Student: The target is shikimate kinase from Hyphomicrobiales.

Target sequence: MHVVLVGMMASGKSSIGKVLSKTMNIPFLDIDKEIEFHEKRSIKSIFENSGERYFRKLESKIIIENLKEKKSTVIALGGGAFLNAAVRKNVNEKSISVWLDVNIESIITRVKKNQNRPLVEKKSDEEIKKIYEKRLKYYEMSKIHIDCNKKTKTECAEEIIFKLKNTGINENN

Starting binder: DEEDEQEVIFDLSTQQSEEIVKILKKQGIKLTDEQYDFVFAYTYIQFEKGKFDKDETLEEIKKKI

Predicted structure:
Amino acid sequence: MHVVLVGMMASGKSSIGKVLSKTMNIPFLDIDKEIEFHEKRSIKSIFENSGERYFRKLESKIIIENLKEKKSTVIALGGGAFLNAAVRKNVNEKSISVWLDVNIESIITRVKKNQNRPLVEKKSDEEIKKIYEKRLKYYEMSKIHIDCNKKTKTECAEEIIFKLKNTGINENN
Amino acid sequence: DEEDEQEVIFDLSTQQSEEIVKILKKQGIKLTDEQYDFVFAYTYIQFEKGKFDKDETLEEIKKKI
């Protein structure tokens, strides 16, 4: 049984996923890193030289292929991956999807804190809100929703484990 | 956290690219697949340079397609 983390940029998919992986004693897979490994080039290079449509096809292919693996894994998706209908269908059929729900104000704060680029700092709030509004309805289709506001990464991971055990979702694999 | 920066730049540039595509369509410009990909790649490069301006980017794209 796979656990697949979805959510906005800066929601903690990688950091919470690593904590969850250690606590559950199963591997962690960051799909963006898997894409780079498969292509032997950075996502930046893929986007610059092959384009967005190529990236999205590759992203969906790699996600769906990894969902077929028997070994239970914590998988972190890029923020836009769950919008793809085939990805969302396969994730919800073959794994337990978990939305890391962080309010938009906290997302914006985290983005600005971690950026070294003035353009992102100056004009990004409205665009991040547009991304959030577009994606929210898809994240809501995940099986488990975790409110990650005002919680540590360990607390979020523990809540994920609690919900996995108490909802019987693990038993439906 | 460096992983978050990459995702932020990618998501922001993709959002702006989608808006640029919508503007081009409203102006009656029909994009080939190659031109569509160019919009996304060119916009991403402007974000990476820290020089993204939507109006300037739109006008440069129109010159190149």
């Amino acid at each position: 049984m796979h656990v697949v983390l979805v959510g906005m940029m800066a929601s903690g998919k990688s950091s919470i996923g690593k904590v969850l992986s250690k606590t559950m004693n199963i591997p962690f897979l960051d799909i963006d890193k898997e894409i780079e490994f498969h292509e032997k080039r950075s996502i930046k290079s893929i986007f610059e030289n092959s384009g967005e449509r190529y990236f999205r096809k590759l992203e969906s292919k790699i996600i769906i292929e990894n969902l077929k693996e028997k070994k239970s894994t914590v998988i972190a998706l890029g923020g836009g991956a769950f919008l793809n209908a085939a990805v969302r269908k396969n994730v919800n059929e073959k794994s337990i999807s978990v939305w890391l729900d962080v309010n938009i104000e906290s997302i914006i704060t985290r983005v600005k804190k971690n950026q070294n680029r003035p353009l992102v700092e100056k004009k990004s709030d409205e665009e991040i809100k547009k991304i959030y509004e577009k994606r929210l309805k898809y994240y809501e289709m995940s099986k488990i929703h975790i409110d990650c506001n005002k919680k540590t990464k360990t607390e979020c991971a523990e809540e994920i484990i609690f919900k996995l055990k108490n909802t019987g979702i693990n038993e439906n694999n | 956290d460096e992983e978050d920066e990459q995702e932020v730049i990618f998501d922001l540039s993709t959002q702006q690219s989608e808006e640029i595509v919508k503007i081009l369509k409203k102006q009656g410009i029909k994009l080939t697949d190659e031109q569509y990909d160019f919009v996304f790649a060119y916009t991403y490069i402007q974000f990476e340079k820290g020089k993204f301006d939507k109006d300037e980017t739109l006008e440069e794209i129109k010159k190149k397609i």

Tutor: All structures and binding outcomes here are computed predictions, not measurements.

Student: How does the first trial, p.Gln15Phe/p.Tyr36Arg, compare with the start?

Tutor: It ranks about the same, so the start remains the reference, the best design so far. On the binder's first helix, Phe15 gives up glutamine's hydrogen bond to target Lys134 and lies against Glu127, Lys130 and Ile131. On the second helix, Arg36 trades contact with target Arg53 for a salt bridge to Glu52. Gains and losses may cancel.

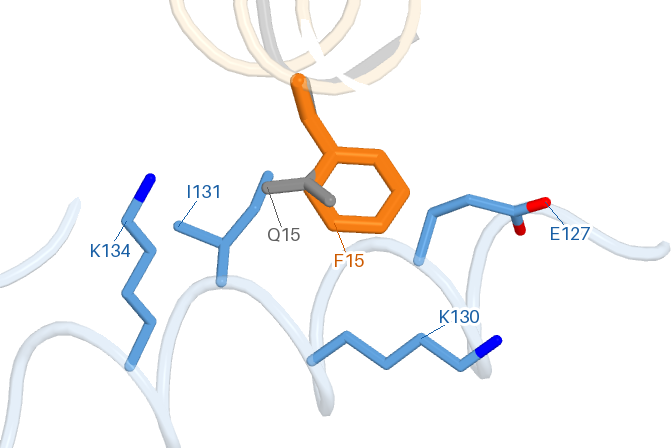
Binder p.Gln15Phe beside target Glu127, Lys130, Ile131 and Lys134, with the old side chain gray, the new one orange and target residues blue. Dashes in these pictures mark polar contacts in a single prediction; the text goes by what most predictions agree on, which may be fewer bonds.

Student: What about p.Glu5Asp/p.Glu48Asp?

Tutor: The ranking is essentially unchanged, and the reference stays. Both shortened acids lose their salt bridges to target Arg117. However, binder Asp5 still touches that arginine and hydrogen-bonds to target Asn114, while binder Asp48 keeps the bridge to target Lys44, which may be enough to compensate.

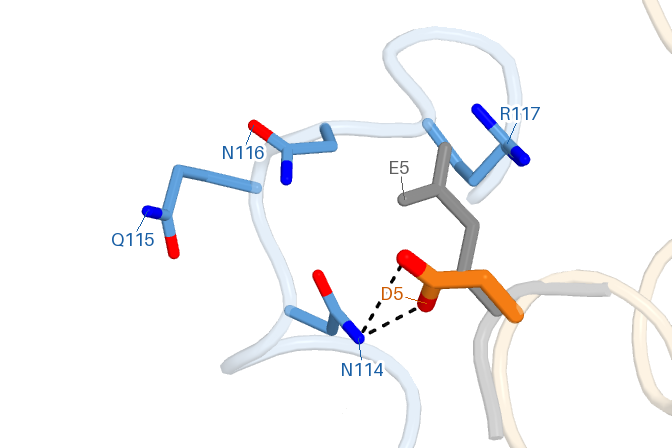
Binder p.Glu5Asp with the target stretch from Asn114 to Arg117.

Student: How does p.Phe10Leu/p.Tyr36Lys fare?

Tutor: The modelled interface improves, making this the reference. Binder Leu10 keeps phenylalanine's contacts with target Phe47 and Phe55 but no longer reaches Arg56. Binder Lys36 leaves target Arg53 and finds no steady partner. A smaller hydrophobic side chain may fit the aromatic patch more comfortably, though neither edit is tested alone.

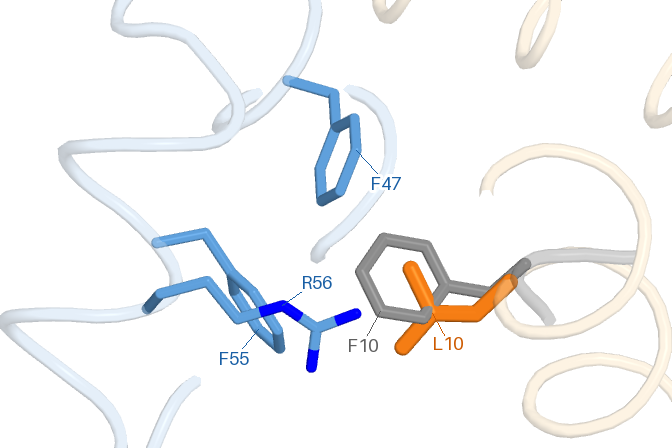
Binder p.Phe10Leu near target Phe47, Phe55 and Arg56.

Student: And p.Glu7Thr/p.Gln15Met on that design?

Tutor: It ranks far lower and is dropped. The binder cannot be placed reliably, so its new contacts are unknown. In the reference, Glu7 pairs with target Lys13 and hydrogen-bonds to the Gly79 backbone, while binder Gln15 bonds to target Lys134. Short, neutral threonine cannot form that salt bridge, and methionine hydrogen-bonds poorly, so either could contribute.

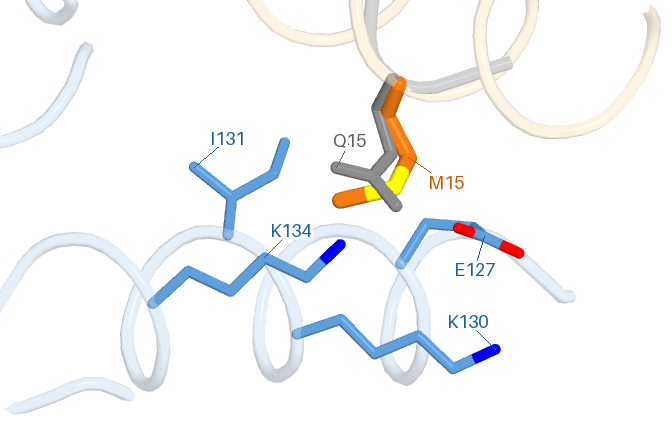
Binder p.Gln15Met with target Glu127, Lys130, Ile131 and Lys134.

Student: What happens with p.Glu3Asp/p.Leu12Gln/p.Asp37Tyr?

Tutor: Predicted binding is much worse, again without a trustworthy pose. In the reference, binder Glu3 and Leu12 only graze the target, whereas Asp37 forms a salt bridge with target Arg53. Replacing that acid with a bulky ring is a plausible cause, though making position 12 polar could also matter.

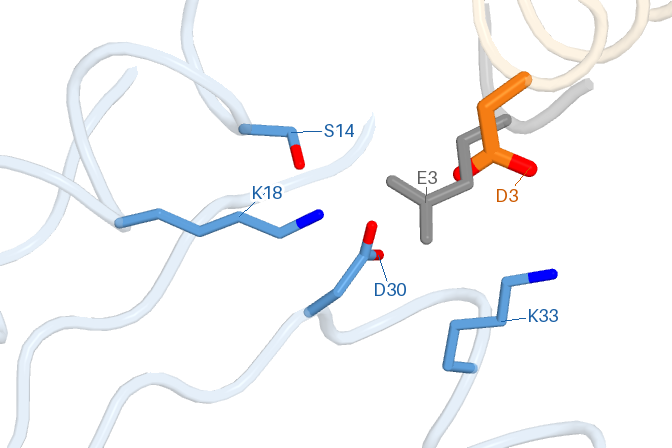
Binder p.Glu3Asp, laid onto the earlier design's pose, near target Ser14, Lys18, Asp30 and Lys33.

Student: What does p.Phe40Thr/p.Ile45Asn/p.Phe47Tyr do on the binder's second helix?

Tutor: It ranks higher, and all three edits carry forward. Where Phe40 simply rests against target Glu52, Thr40 adds a hydrogen bond to it and touches target Phe47. Binder Asn45 largely withdraws from target Glu48, and binder Tyr47 has no consistent contact in this model. Threonine's hydroxyl and methyl seem suited to this mixed surface, but the gain belongs to the set.

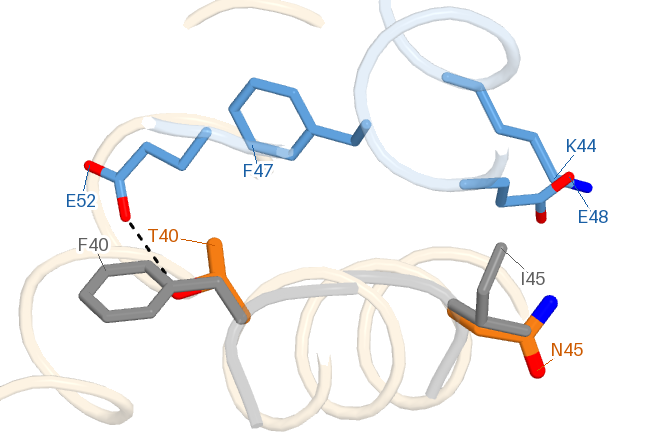
Binder p.Phe40Thr/p.Ile45Asn with target Lys44, Phe47, Glu48 and Glu52.

Student: What about p.Gln15Phe/p.Glu34Asp?

Tutor: This design is predicted to bind better and becomes the reference. Binder Phe15 again exchanges the bond to target Lys134 for a place against Glu127, Lys130 and Ile131, whose side-chain carbons can support a ring. Binder Asp34 forms a salt bridge with target Arg53, which Glu34 hardly contacts. Since Phe15 brings no net gain in the first trial, the benefit may come from Asp34 or depend on the other changes.

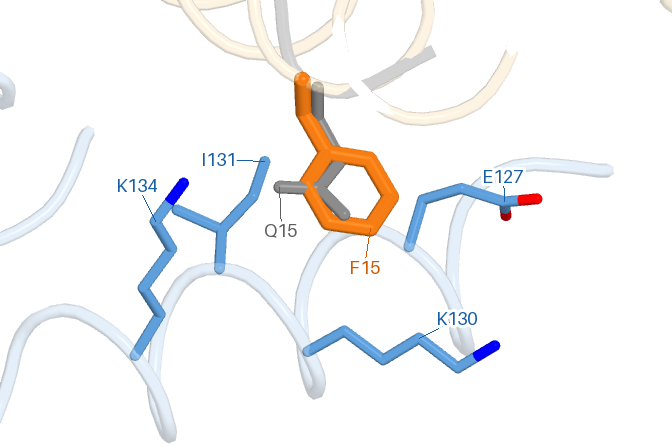
Binder p.Gln15Phe among target Glu127, Lys130, Ile131 and Lys134.

Student: How does p.Asp4Glu/p.Thr14His compare?

Tutor: It ranks lower, so the reference holds. In the binder's opening loop, Glu4 newly reaches target Ala10. On the first helix, His14 hydrogen-bonds to target Glu52 but loses threonine's contact with target Phe47. That nonpolar contact may be worth more than the added bond.

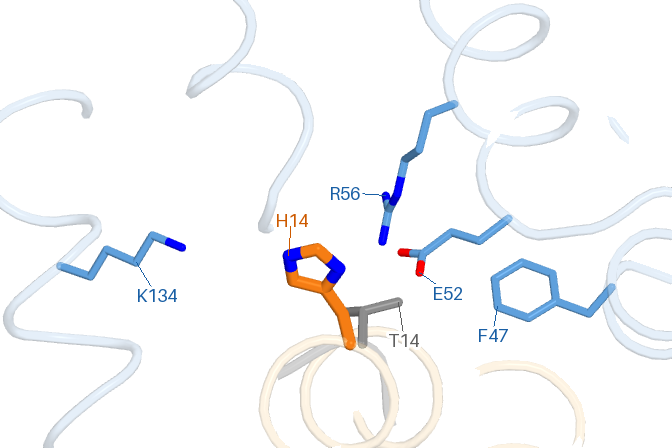
Binder p.Thr14His near target Phe47, Glu52, Arg56 and Lys134.

Student: And p.Asp1Asn/p.Glu3Asp?

Tutor: It ranks about level with the reference and is not kept. Neither loop position holds on to the target before or after, which probably explains the indifference.

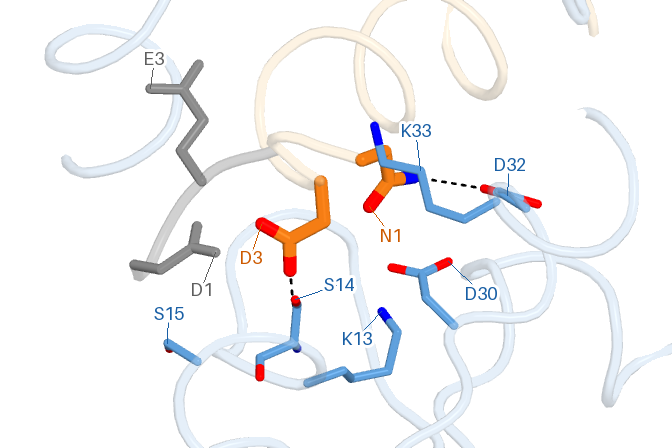
Binder p.Asp1Asn/p.Glu3Asp near target Lys13, Ser14, Asp30 and Lys33, with the old binder laid onto the new pose.

Student: What comes of p.Ile9Gln/p.Thr14Trp?

Tutor: The modelled interface deteriorates sharply. Binder position 9 only brushes target Arg117 either way. Trp14, like histidine, bonds to target Glu52 and leaves Phe47, while binder Leu10 loses target Phe55. A large ring at 14 may crowd the neighboring contacts, though losing isoleucine could also unsettle the binder itself.

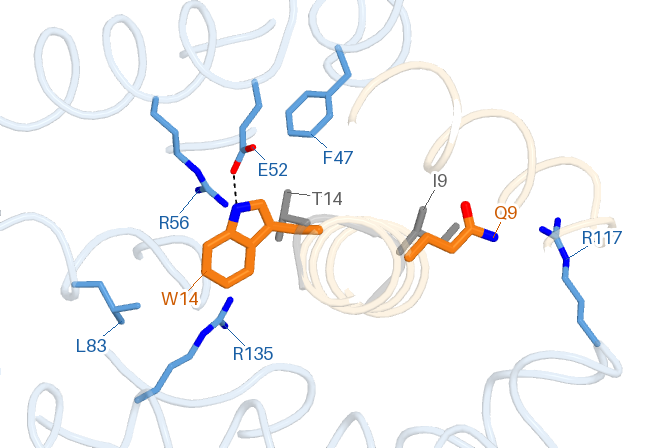
Binder p.Ile9Gln/p.Thr14Trp with target Phe47, Glu52, Arg56 and Arg117.

Student: How about p.Glu5Asn/p.Phe15Val/p.Asp37Gln?

Tutor: It ranks far below the reference. Binder Asn5 loses the links to target Asn116 and Arg117, and Val15 retains only target Ile131. Binder Gln37 abandons the Arg53 salt bridge and the backbone bonds to target Glu52 and Arg53, bonding to the Asn49 backbone instead. Several sites suffer together, so the cost cannot be assigned to one.

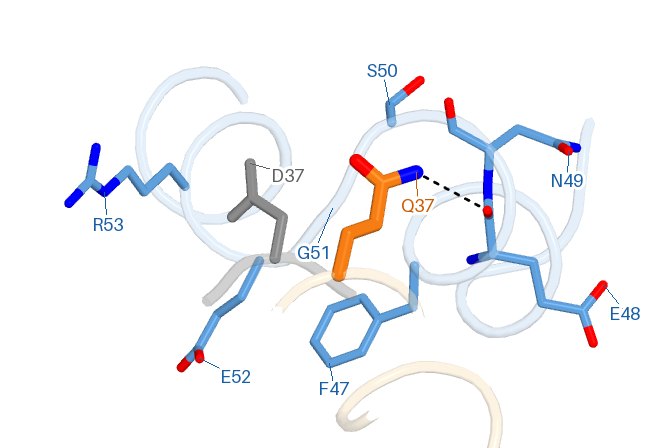
Binder p.Asp37Gln beside the target stretch from Phe47 to Arg53.

Student: What is the result for p.Glu2Ala/p.Asp33Ile?

Tutor: It is predicted to bind worse. Binder position 2 has no regular partner in either form. Ile33 still touches target Arg53 but cannot replace aspartate's salt bridge, suggesting that charge matters here beyond simple contact.

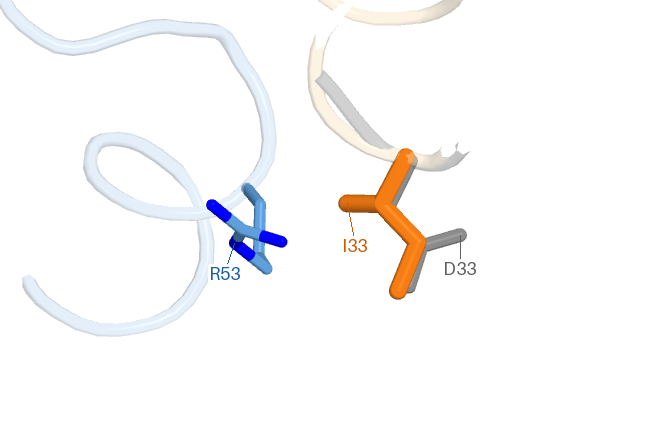
Binder p.Asp33Ile next to target Arg53.

Student: And for p.Glu7Phe/p.Glu18Ala/p.Asn45Gln?

Tutor: That trial ranks much lower. Binder Phe7 sits against target Asp32 and Gly78, losing glutamate's hold on Met9, Lys13 and Gly79. Binder Ala18 forfeits the salt bridge to target Lys134, while position 45 stays marginal. Removing acids from two target lysines is the likeliest explanation.

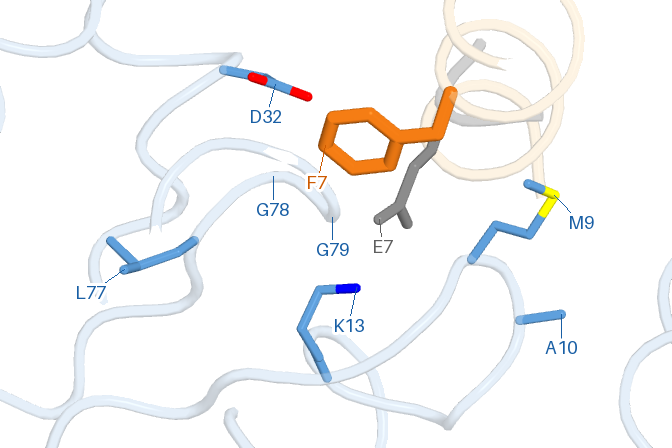
Binder p.Glu7Phe among target Met9, Lys13, Asp32, Gly78 and Gly79.

Student: Where does p.Asp1Tyr/p.Glu5Ser/p.Ala41Ile land?

Tutor: It ranks lower. Binder Tyr1 picks up target Ser15, but Ser5 lets go of target Asn116 and Arg117. Binder Ile41 meets target Ser50 and Gly51, whereas alanine meets Phe47. Both the missing charge and the added bulk could outweigh the new contacts.

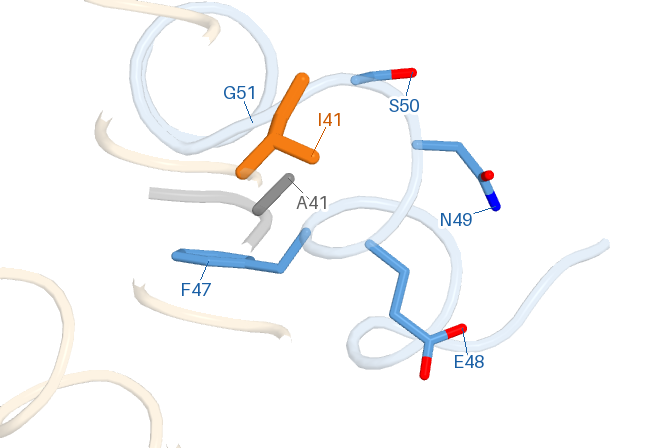
Binder p.Ala41Ile with target Phe47 through Gly51.

Student: What does p.Glu7Pro/p.Asp11Val do?

Tutor: The modelled interface deteriorates greatly, and the binder shifts. Pro7 keeps none of glutamate's contacts, and Val11 stays against target Met9 but loses the salt bridge to Arg135. Besides these lost charges, proline may distort the first helix, since it lacks a backbone hydrogen-bond donor.

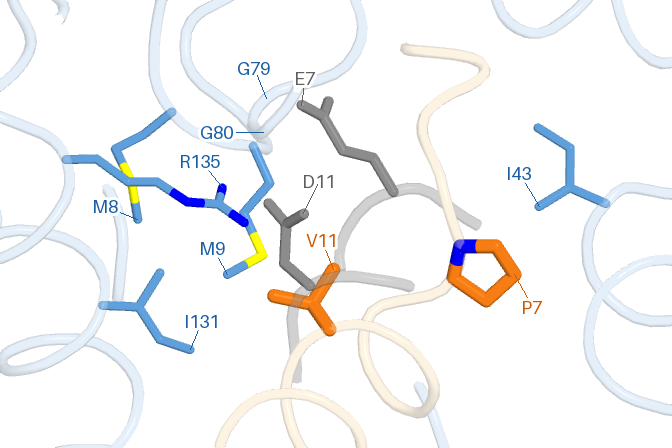
Binder p.Glu7Pro/p.Asp11Val near target Met9, Gly79, Gly80 and Arg135.

Student: How does p.Asp37Glu/p.Glu48Leu turn out?

Tutor: It is predicted to bind far worse. Binder Glu37 keeps the backbone bonds to target Glu52 and Arg53, yet both it and binder Asp34 lose their salt bridges to Arg53. Binder Leu48 still touches target Lys44, without the charge pairing or the backbone bond to Arg117. Length may matter at 37 and charge at 48, but this trial cannot separate them.

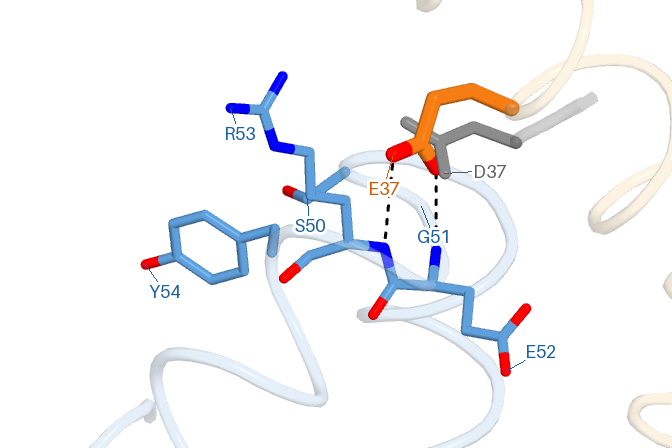
Binder p.Asp37Glu alongside target Ser50 through Tyr54.

Student: What about p.Phe15Gln/p.Asn45Gln?

Tutor: The design ranks lower. Binder Gln15 regains its bond to target Lys134 but loses Lys130, and neighboring binder Thr14 comes away from target Phe47 and Glu52. Position 45 hardly engages either way, so this hints that phenylalanine is useful at 15 in this reference.

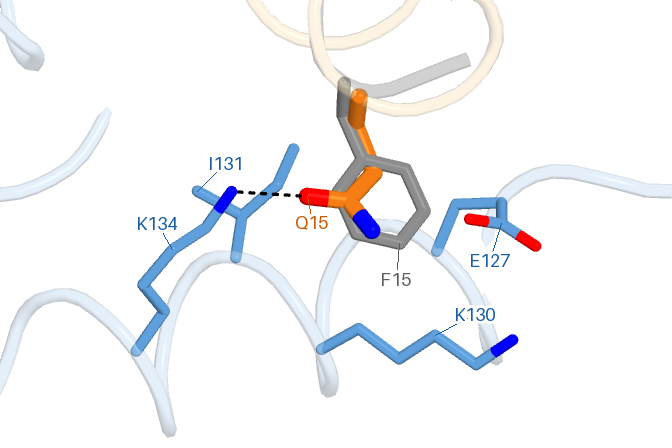
Binder p.Phe15Gln facing target Glu127, Lys130, Ile131 and Lys134.

Student: And p.Glu2Ala/p.Leu10Ala/p.Asp11Gln?

Tutor: Its ranking falls steeply. Binder position 2 remains free, while Ala10 keeps target Phe47 but falls short of Phe55. Binder Gln11 replaces the salt bridge to target Arg135 with a hydrogen bond. Thinner hydrophobic contact and the lost charge may both contribute.

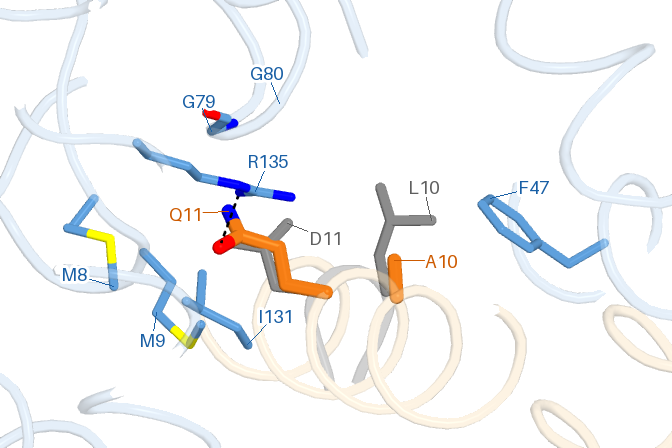
Binder p.Leu10Ala/p.Asp11Gln with target Met9, Phe47 and Arg135.

Student: How does p.Phe15Leu/p.Asp37Ser fare?

Tutor: Predicted binding is much worse. Binder Leu15 touches the same target residues as phenylalanine, whereas Ser37 loses aspartate's whole network with target Gly51, Glu52 and Arg53. Binder Asp34 also loses its bridge to Arg53. This points toward position 37, without clearing leucine.

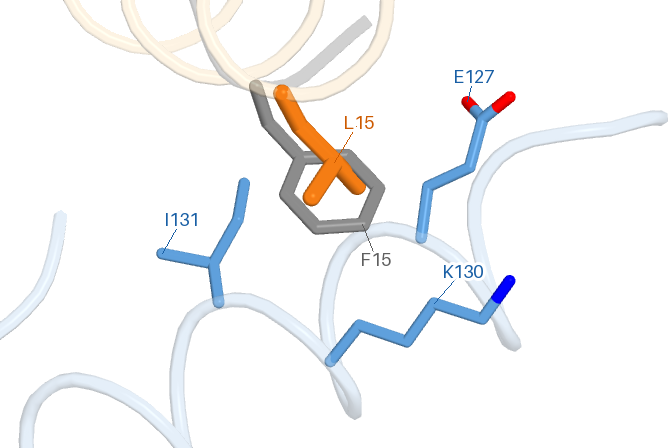
Binder p.Phe15Leu against target Glu127, Lys130 and Ile131.

Student: Which design is best overall?

Tutor: The reference established by p.Gln15Phe/p.Glu34Asp, which ranks far higher than the start and has a confidently predicted interface. Altogether it carries p.Phe10Leu/p.Gln15Phe/p.Glu34Asp/p.Tyr36Lys/p.Phe40Thr/p.Ile45Asn/p.Phe47Tyr.

Final binder: DEEDEQEVILDLSTFQSEEIVKILKKQGIKLTDDQKDFVTAYTYNQYEKGKFDKDETLEEIKKKI

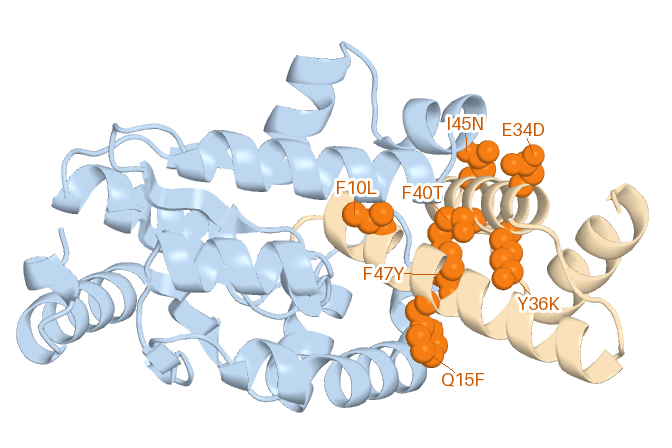
The final complex, with the target pale blue, the binder pale orange and side chains that differ from the start as orange spheres.

Student: So what does this target want from a binder?

Tutor: The predictions favor well-placed acids around a hydrophobic patch, although edits always come in groups, so each position's role is inferred. On the binder's first helix, Glu5, Glu7, Asp11 and Glu18 pair with target Arg117, Lys13, Arg135 and Lys134, respectively. On the second, aspartates at 33, 34 and 37 gather around target Arg53, and an acid at 48 meets target Lys44.

Around target Phe47, the favored binder side chains are leucine at 10, threonine at 14 and 40, and alanine at 41, alongside the unedited Tyr44. Binder Val8, also unedited, rests on target Met9 and Val111, and phenylalanine at 15 covers the target helix around Ile131.

The predictions tolerate modest edits at binder positions 1 and 3, and shorter acids at 5 and 48. They disfavor designs that remove the interface acids, add bulk at 14 or 41, shrink 10 to alanine or put proline at 7. Every trial that replaces binder Asp37, even with glutamate, ranks far lower.